Sequence edits in a nanobody directed at eukaryotic L17A

Target, L17A: MSSGAQGTKFRISLGLPTGALLNCADNTGARNLFIVAVKGSGTHLNRLPAASLGDMVMATVKKGKPELRKKILPCIVVRQAKPWRRKDGVFLYFEDNAGVIANPKGEMKGSAITGPVGKECADLWPRVASNSGVVV

Starting nanobody (VHH), numbered sequentially along the chain: QVQLQESGGGLVQPGGSLRLSCAASGLSIRNYAMSWYRQAPGKERELVATTSPGGRHTQYADSVKGRFTISRDNAKNTVSLQMNSLKPEDTAVYYCNLVIILRLGVDQYWGQGTQVTVSS

The predicted pose of the binder on its target:
């Protein structure tokens, strides 16, 4: 869960542990992303660390351009397949799990996002929101 | 105080095998993904293999898939890389790596590296 606005958000069901795959939804040339680290990996001994929509994770590019596959990159989760509940009681889910490559400040490496972006993600990350065509 | 120490490198003929080991001290690796990188002379350091904290999920560079196997022993606080069917292209210094996500940033820890040389 990201910073600052946490008092205004429901907790989102955690669907993306280390080792999960994301489709890459940006236009960088990455096709999918392998999650290698999530926040809280070493801070909660009795909890399974996992990410959810709107979290920043560290990932490798499993398929994609060779130059992108040589390093571990920050990525932002833009879609989550595991259903989550919003404050109005509505459950939502996407058909896939997807992320976009970014820097630690949340500035995207790519310039466009394919497919919808969850509102929880867009609210947290202005640069993701500005590159989004559809926010759900 | 976190330290990573690689061992097991050496000179080997094409087609041979080596097993690298990385001993960690100053923290328990149980909750962290561990990775191996390599750097050949004049080239950028590149990711070779990654294993999840529990060891259930692994990823490999295309050039080493089917030949290299990453494994971990959390009780011994070690991660290993079994390298089979070695090729001259695998010649490099191999580094063990750990990545931690903090609230404000990312820390990476690296070992000193171990040289692997594959030549006839």
């Amino acid at each position: 869960m990201s910073s600052g606005a946490q008092g205004t958000k429901f907790r989102i069901s955690l669907g993306l542990p280390t080792g999960a795959l994301l489709n890459c939804a940006d236009n960088t040339g990455a096709r999918n992303l392998f999650i290698v680290a999530v926040k809280g990996s070493g801070t909660h001994l009795n909890r399974l660390p996992a990410a959810s929509l709107g979290d920043m994770v560290m990932a490798t590019v499993k398929k994609g351009k060779p130059e992108l596959r040589k390093k571990i990159l920050p990525c932002i989760v833009v879609r989550q397949a595991k259903p989550w509940r919003r404050k109005d009681g509505v459950f939502l889910y996407f058909e896939d799990n997807a992320g976009v490559i970014a820097n630690p400040k949340g500035e995207m490496k790519g310039s466009a996002i394919t497919g919808p972006v969850g509102k929880e993600c867009a609210d947290l990350w202005p640069r993701v929101a500005s590159n989004s065509g559809v926010v759900v | 105080q976190v330290q990573l120490q690689e061992s097991g490198g050496g000179l080997v003929q094409p087609g041979g095998s080596l097993r690298l080991s990385c001993a960690a001290s100053g923290l328990s690796i149980r909750n962290y993904a561990m990775s191996w990188y390599r750097q050949a002379p004049g080239k950028e350091r590149e990711l070779v293999a990654t294993t999840s904290p529990g060891g259930r999920h692994t990823q490999y560079a295309d050039s080493v898939k089917g030949r290299f196997t990453i494994s971990r022993d959390n009780a011994k606080n070690t991660v290993s890389l079994q390298m089979n069917s070695l090729k001259p292209e695998d010649t490099a210094v191999y580094y063990c790596n750990l990545v931690i996500i903090l609230r404000l940033g990312v820390d990476q820890y690296w070992g000193q590296g171990t040289q692997v040389t594959v030549s006839s």

All structures and outcomes here are computed rather than measured, so each statement about binding is a prediction drawn from a modelled interface.

Step 1. The edit p.Ser52Val changes a CDR2 serine that only grazes target Thr18 in the starting design, the initial parent. The variant ranks better and becomes the parent. Val52 packs against target Thr18, Gly19 and Phe34, which suggests that a small branched hydrophobic group fills space that serine leaves open in this pose.

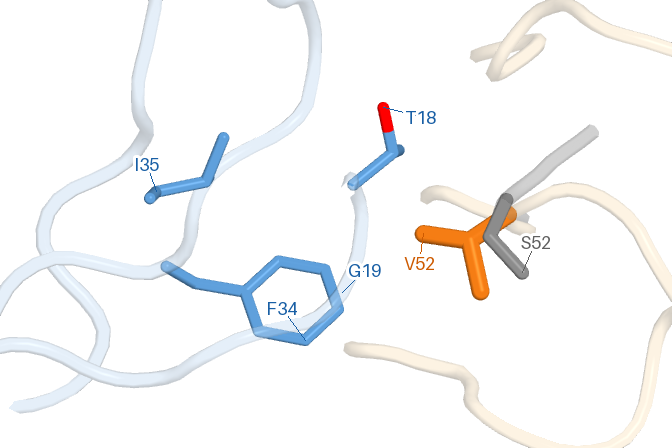
Close-up of p.Ser52Val, with the old side chain in gray, the new one in orange and target Thr18, Gly19, Phe34 and Ile35 in blue. Each close-up shows one of several predicted models, with close polar atoms joined by dashes; the description keeps to bonds found in a majority of the models.

Step 2. In CDR1, p.Ser35Arg replaces a serine in marginal contact with target Ile72. The design ranks far worse, and the parent is kept. No reliable binding pose emerges. A long, charged arginine probably cannot be accommodated in a small space facing a hydrophobic part of the target.

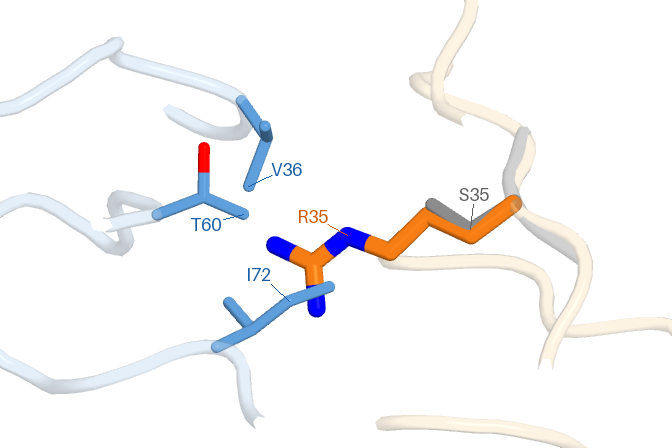
The p.Ser35Arg variant laid onto the parent's pose, with target Val36, Thr60 and Ile72.

Step 3. The edit p.Gln59Lys alters a CDR2 glutamine that lies against target Phe34 and Lys62 and hydrogen-bonds to target Thr60. This variant is expected to be a weaker binder and is set aside. Lys59 retains those contacts and adds a hydrogen bond to the backbone of target Val61, while binder Val52 loses target Gly19. Placing a positive charge beside target Lys62 may cost more than the added bond returns.

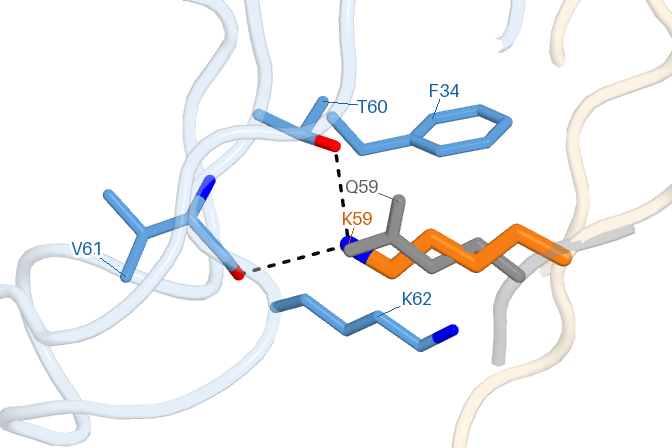
The p.Gln59Lys site with target Phe34, Thr60, Val61 and Lys62.

Step 4. The combination p.Asn31Phe + p.Tyr32Gly + p.Val52Phe spans CDR1 and CDR2. In the parent, Asn31 brushes target Ser41 and Gly42, Tyr32 rests on target Ser41 and hydrogen-bonds to its backbone, and Val52 meets target Thr18, Gly19 and Phe34. The result ranks far worse and is dropped. The binder cannot be placed with confidence. The new rings may crowd the interface and glycine may loosen CDR1, but these effects cannot be separated.

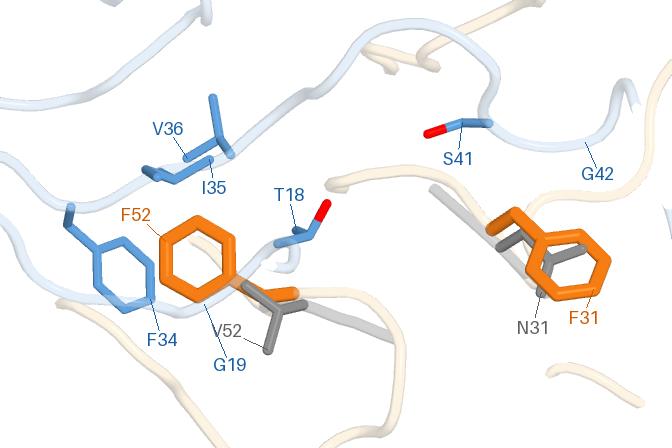
The edits p.Asn31Phe + p.Val52Phe laid onto the parent's pose, near target Thr18, Gly19, Phe34, Val36, Ser41 and Gly42.

Step 5. In p.Tyr32Glu + p.Val52Phe + p.Ile101Phe, the outgoing Tyr32 and Val52 have the contacts just described, and Ile101 of CDR3 sits against target Ala37, Val38, Lys39, Val57 and Met58. The variant ranks worse, so the parent stands. Glu32 has no steady partner, Phe52 meets target Val36 instead, and Phe101 keeps the isoleucine's neighbours. The pose shifts: CDR3 gains target Met56, Leu124 and Trp125, while binder Ala33 loses target Val36 and framework Leu47 loses target Thr60 and Lys70. The larger rings plausibly displace the binder, though no single edit can be blamed.

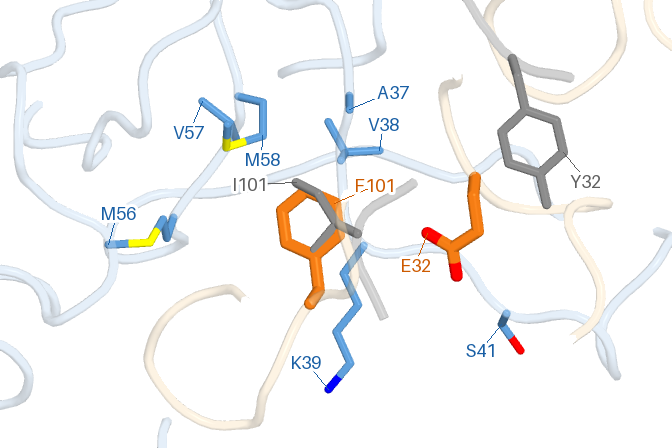
The edits p.Tyr32Glu + p.Ile101Phe with target Ala37, Val38, Lys39, Ser41, Val57 and Met58.

Step 6. The pair p.Tyr32Phe + p.Thr50Lys removes the hydroxyl from the tyrosine beside target Ser41 and replaces a CDR2 threonine that lightly touches target Val36 and Thr60. A far weaker binder is expected, and neither edit is kept. The model yields no dependable pose. Lysine is the likelier cause, since it brings length and charge close to a nonpolar side chain, but it is not tested alone.

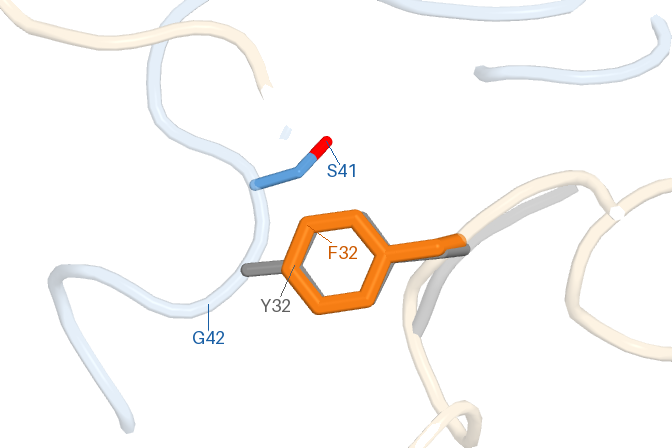
The edit p.Tyr32Phe laid onto the parent's pose, beside target Ser41 and Gly42.

Step 7. The single edit p.Tyr32Asn replaces the CDR1 tyrosine that packs and hydrogen-bonds at target Ser41. It ranks about level with the parent, which is retained. Asn32 bonds to the backbone of target Gly42, binder Ile100 gains target Ser41 and Gly42, and binder Pro53 gains target Leu48. The aromatic ring thus appears dispensable, perhaps because these contacts compensate for it.

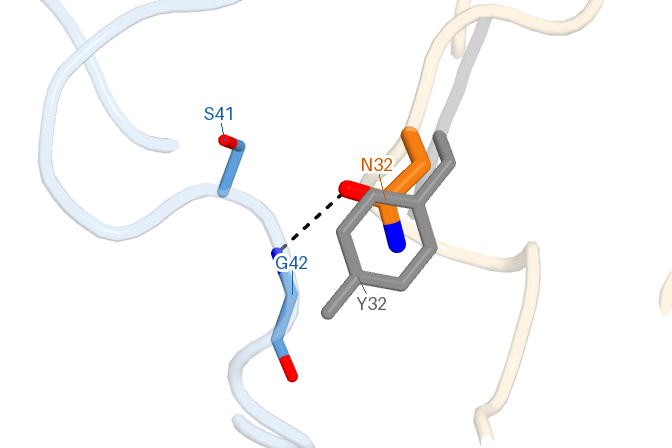
The p.Tyr32Asn site with target Ser41 and Gly42.

Step 8. The pair p.Ala33Leu + p.Leu104Arg changes a CDR1 alanine resting on target Val36 and a CDR3 leucine with no steady target contact. This design ranks better, and both edits pass into the new parent. Leu33 reaches target Val36, Ala37, Met58 and Ile72, whereas Arg104 only skims target Pro104, Leu124 and Trp125. In a shifted pose, binder Thr50 gains target Ile72, and binder Val106 gains target Met56 and a backbone-to-backbone hydrogen bond with target Pro104. Framework Tyr37 and Leu47 lose target Ile72 and Thr60, respectively. Better filling of a hydrophobic patch by Leu33 is a plausible explanation, although either edit could contribute.

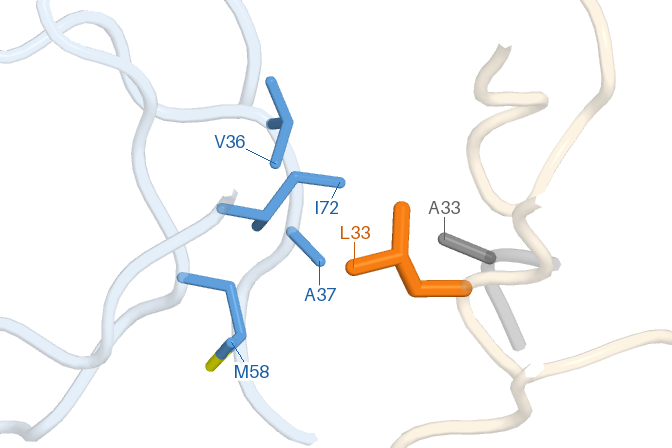
The p.Ala33Leu site, with the old binder laid onto the new pose, among target Val36, Ala37, Met58 and Ile72.

Step 9. The set p.Asn31Arg + p.Leu33Tyr + p.Ile101Lys alters CDR1 and CDR3. In the parent, Asn31 touches target Thr43, Leu33 covers the patch around target Val36, and Ile101 meets target Ala37, Val38, Lys39 and Met58. The variant ranks far worse and is discarded. Its pose is unresolved. Tyrosine may be too large for the leucine's site, and Lys101 would bring charge into a mostly nonpolar site beside target Lys39, but the individual effects are unknown.

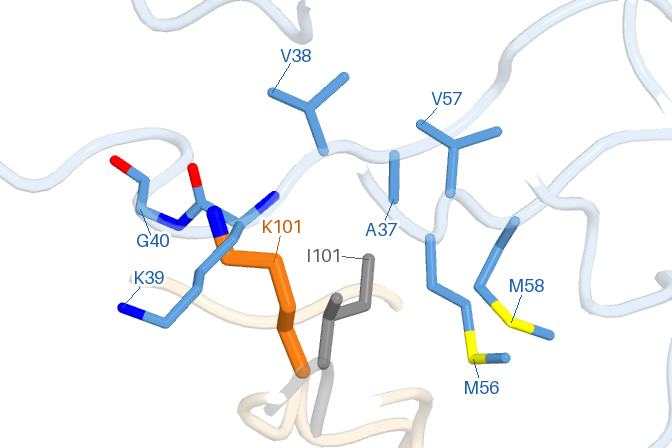
The edit p.Ile101Lys laid onto the parent's pose, with target Ala37, Val38, Lys39, Met56, Val57 and Met58.

Step 10. With p.Gln59Leu, a nonpolar side chain replaces the CDR2 glutamine, which now packs against target Phe34 and hydrogen-bonds to target Thr60 and Lys62. Predicted binding is essentially unchanged, and the parent stays. Leu59 contacts target Val36 instead, so hydrophobic packing may roughly offset the lost hydrogen bonds.

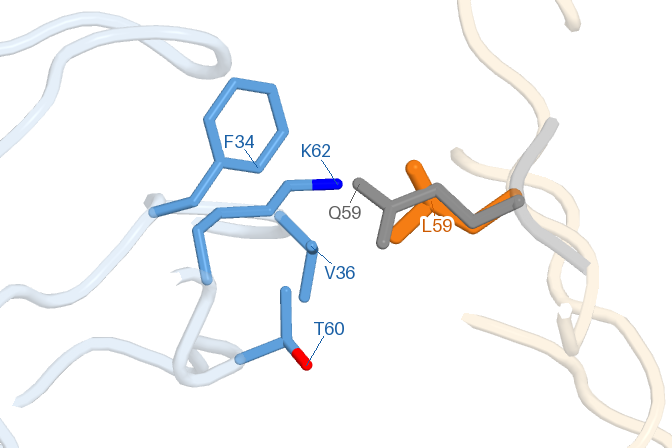
The p.Gln59Leu site with target Phe34, Val36, Thr60 and Lys62.

Step 11. The edits p.Arg30Thr + p.Leu33Val + p.Pro53Glu replace a CDR1 arginine with no steady partner, the leucine on target Val36, Ala37, Met58 and Ile72, and a CDR2 proline on target Ser41. The design is expected to be a much weaker binder and is not carried forward. Thr30 also lacks a partner, Val33 reaches only target Val36 and Ala37, and Glu53 grazes target Thr18 and Pro49. Framework Glu46 gains target Lys70. The shorter reach of valine and the loss of a rigid, packed proline may both matter.

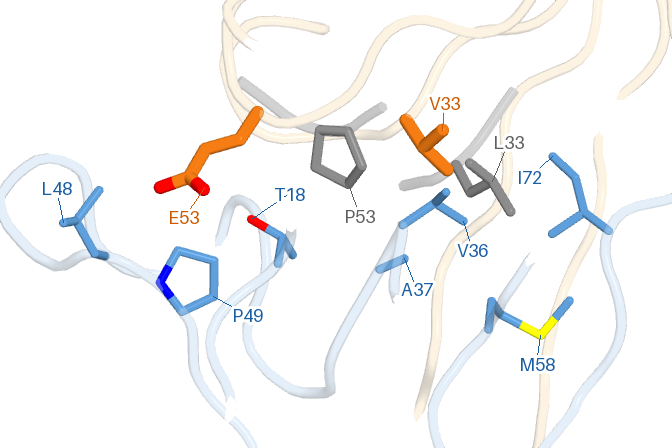
The edits p.Leu33Val + p.Pro53Glu with target Thr18, Val36, Ala37, Pro49, Met58 and Ile72.

Step 12. In p.Asn31Trp + p.Thr50Arg, large side chains replace the CDR1 asparagine on target Thr43 and the CDR2 threonine on target Ile72. The pair ranks far worse, leaving the parent in place. No trustworthy complex is obtained. As in step 6, a long cation at binder position 50 may fit poorly against nonpolar surface, although tryptophan could also interfere.

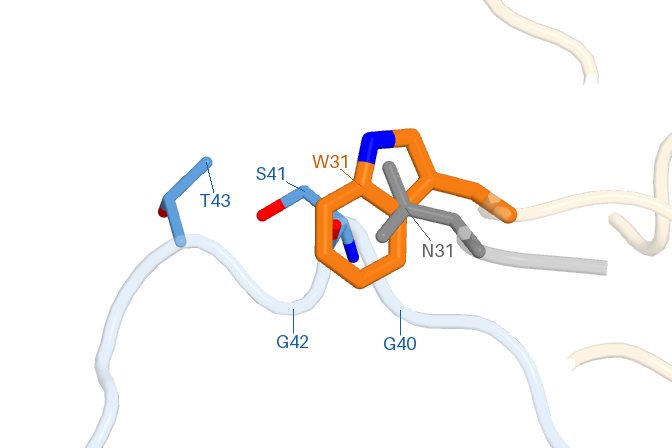
The p.Asn31Trp site with target Gly40, Ser41, Gly42 and Thr43.

Step 13. The combination p.Gln59Glu + p.Val99Ile + p.Ile101Arg changes the glutamine bonded to target Thr60 and Lys62, the CDR3 valine on target Met58, and the isoleucine on target Ala37, Val38, Lys39 and Met58. Far weaker binding is predicted, and the edits are dropped. The binder's position is uncertain. The result echoes step 9, which also puts a positive charge in the isoleucine's largely hydrophobic site, but neither step isolates that change.

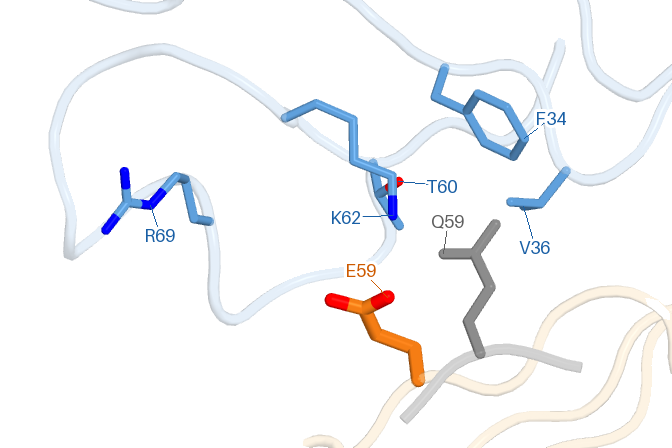
The p.Gln59Glu site with target Phe34, Val36, Thr60, Lys62 and Arg69.

Step 14. The edit p.Val99Asn puts a polar amide in place of the CDR3 valine lying on target Met58. The variant ranks better and takes over as the parent. Asn99 still packs against that methionine. Elsewhere, framework Tyr37 regains a hydrogen bond to the backbone of target Ile72, and binder His57 packs and hydrogen-bonds at target Thr18. The local contact does not explain the gain, which may come from a subtle reseating of the binder.

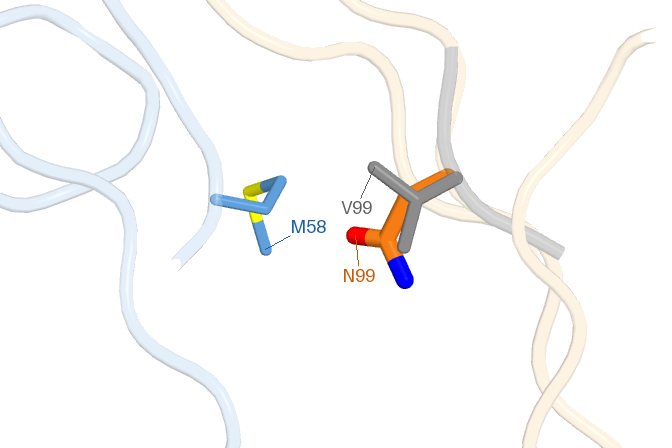
The p.Val99Asn site beside target Met58.

Step 15. In CDR3, p.Val106Ile adds a carbon to a valine that contacts target Met56, Met58, Pro74 and Pro104 and shares a backbone hydrogen bond with the last of these. The design ranks far worse, so valine is retained. Ile106 keeps all these contacts, but binder Leu33 loses target Ile72, and the hydrogen bonds gained in step 14 disappear. Binder Val52, Pro53 and Gln59 gain packing on target Val36, Ser41 and Thr60, respectively. The site may already be full, so that extra bulk disturbs the fit elsewhere.

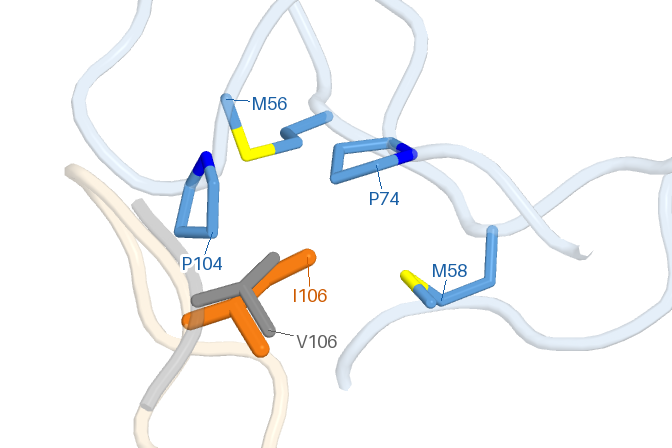
The p.Val106Ile site with target Met56, Met58, Pro74 and Pro104.

Step 16. The set p.Asn31Arg + p.Val52Ser + p.Asn99Val involves each CDR. In the parent, Asn31 lies on target Gly42 and Thr43, Val52 only brushes target Val36, and Asn99 contacts target Met58. The variant is expected to be a stronger binder and becomes the parent. Arg31 packs against target Ser41 and Gly42, Ser52 grazes target Thr18 and Val36, and Val99 stays on target Met58. Binder Leu33 gains target Val36, and binder Pro53 gains target Ala37 and Ser41, while hydrogen bonds from binder Tyr37, Leu47 and His57 are lost. Arginine may suit the polar target loop, and Val52 may be expendable now that its step 1 packing is gone, but no edit can be credited separately.

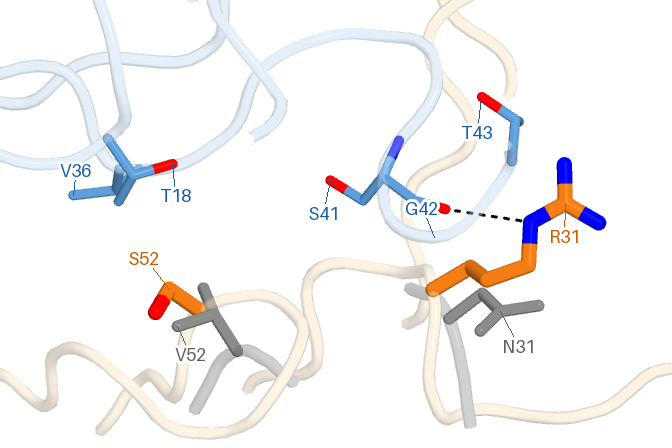
The edits p.Asn31Arg + p.Val52Ser with target Thr18, Val36, Ser41, Gly42 and Thr43.

The best design overall is that of step 16: QVQLQESGGGLVQPGGSLRLSCAASGLSIRRYLMSWYRQAPGKERELVATTSPGGRHTQYADSVKGRFTISRDNAKNTVSLQMNSLKPEDTAVYYCNLVIILRRGVDQYWGQGTQVTVSS

It ranks far better than the start, and its interface is predicted with confidence. Because positions 52 and 99 revert, its net change is p.Asn31Arg + p.Ala33Leu + p.Leu104Arg.

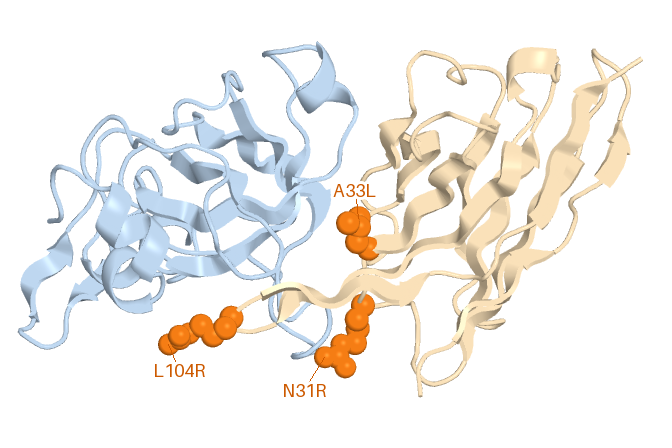
The whole final complex, with the target in pale blue, the binder in pale orange and side chains that differ from the start as orange spheres.

Against L17A, the predictions favor closely sized aliphatic side chains around target Met58. Binder Leu33 spans target Val36, Ala37, Met58 and Ile72, binder Ile101 covers target Ala37 to Lys39, Val57 and Met58, and binder Val106 fits among the target's methionines and prolines while bonding to the backbone of target Pro104. Binder position 99 accepts a compact valine or asparagine, with asparagine ahead in the direct comparison. Binder Leu47 and Thr50 add packing on target Ile72.

Around this core, the favored design places Arg31 and Pro53 at target Ser41, Arg56 on target Leu48, and His57 on target Thr18 and Gly19. Binder position 59 does best uncharged, whether as hydrogen-bonding glutamine or as leucine, and position 52 is small in every improved design. The predictions disfavor arginine at binder position 35, lysine at 59 and even slightly greater bulk at 106. On the less direct evidence of combined edits, they also disfavor long cations at 50 or 101, phenylalanine at 52, and replacing Leu33 with tyrosine or valine.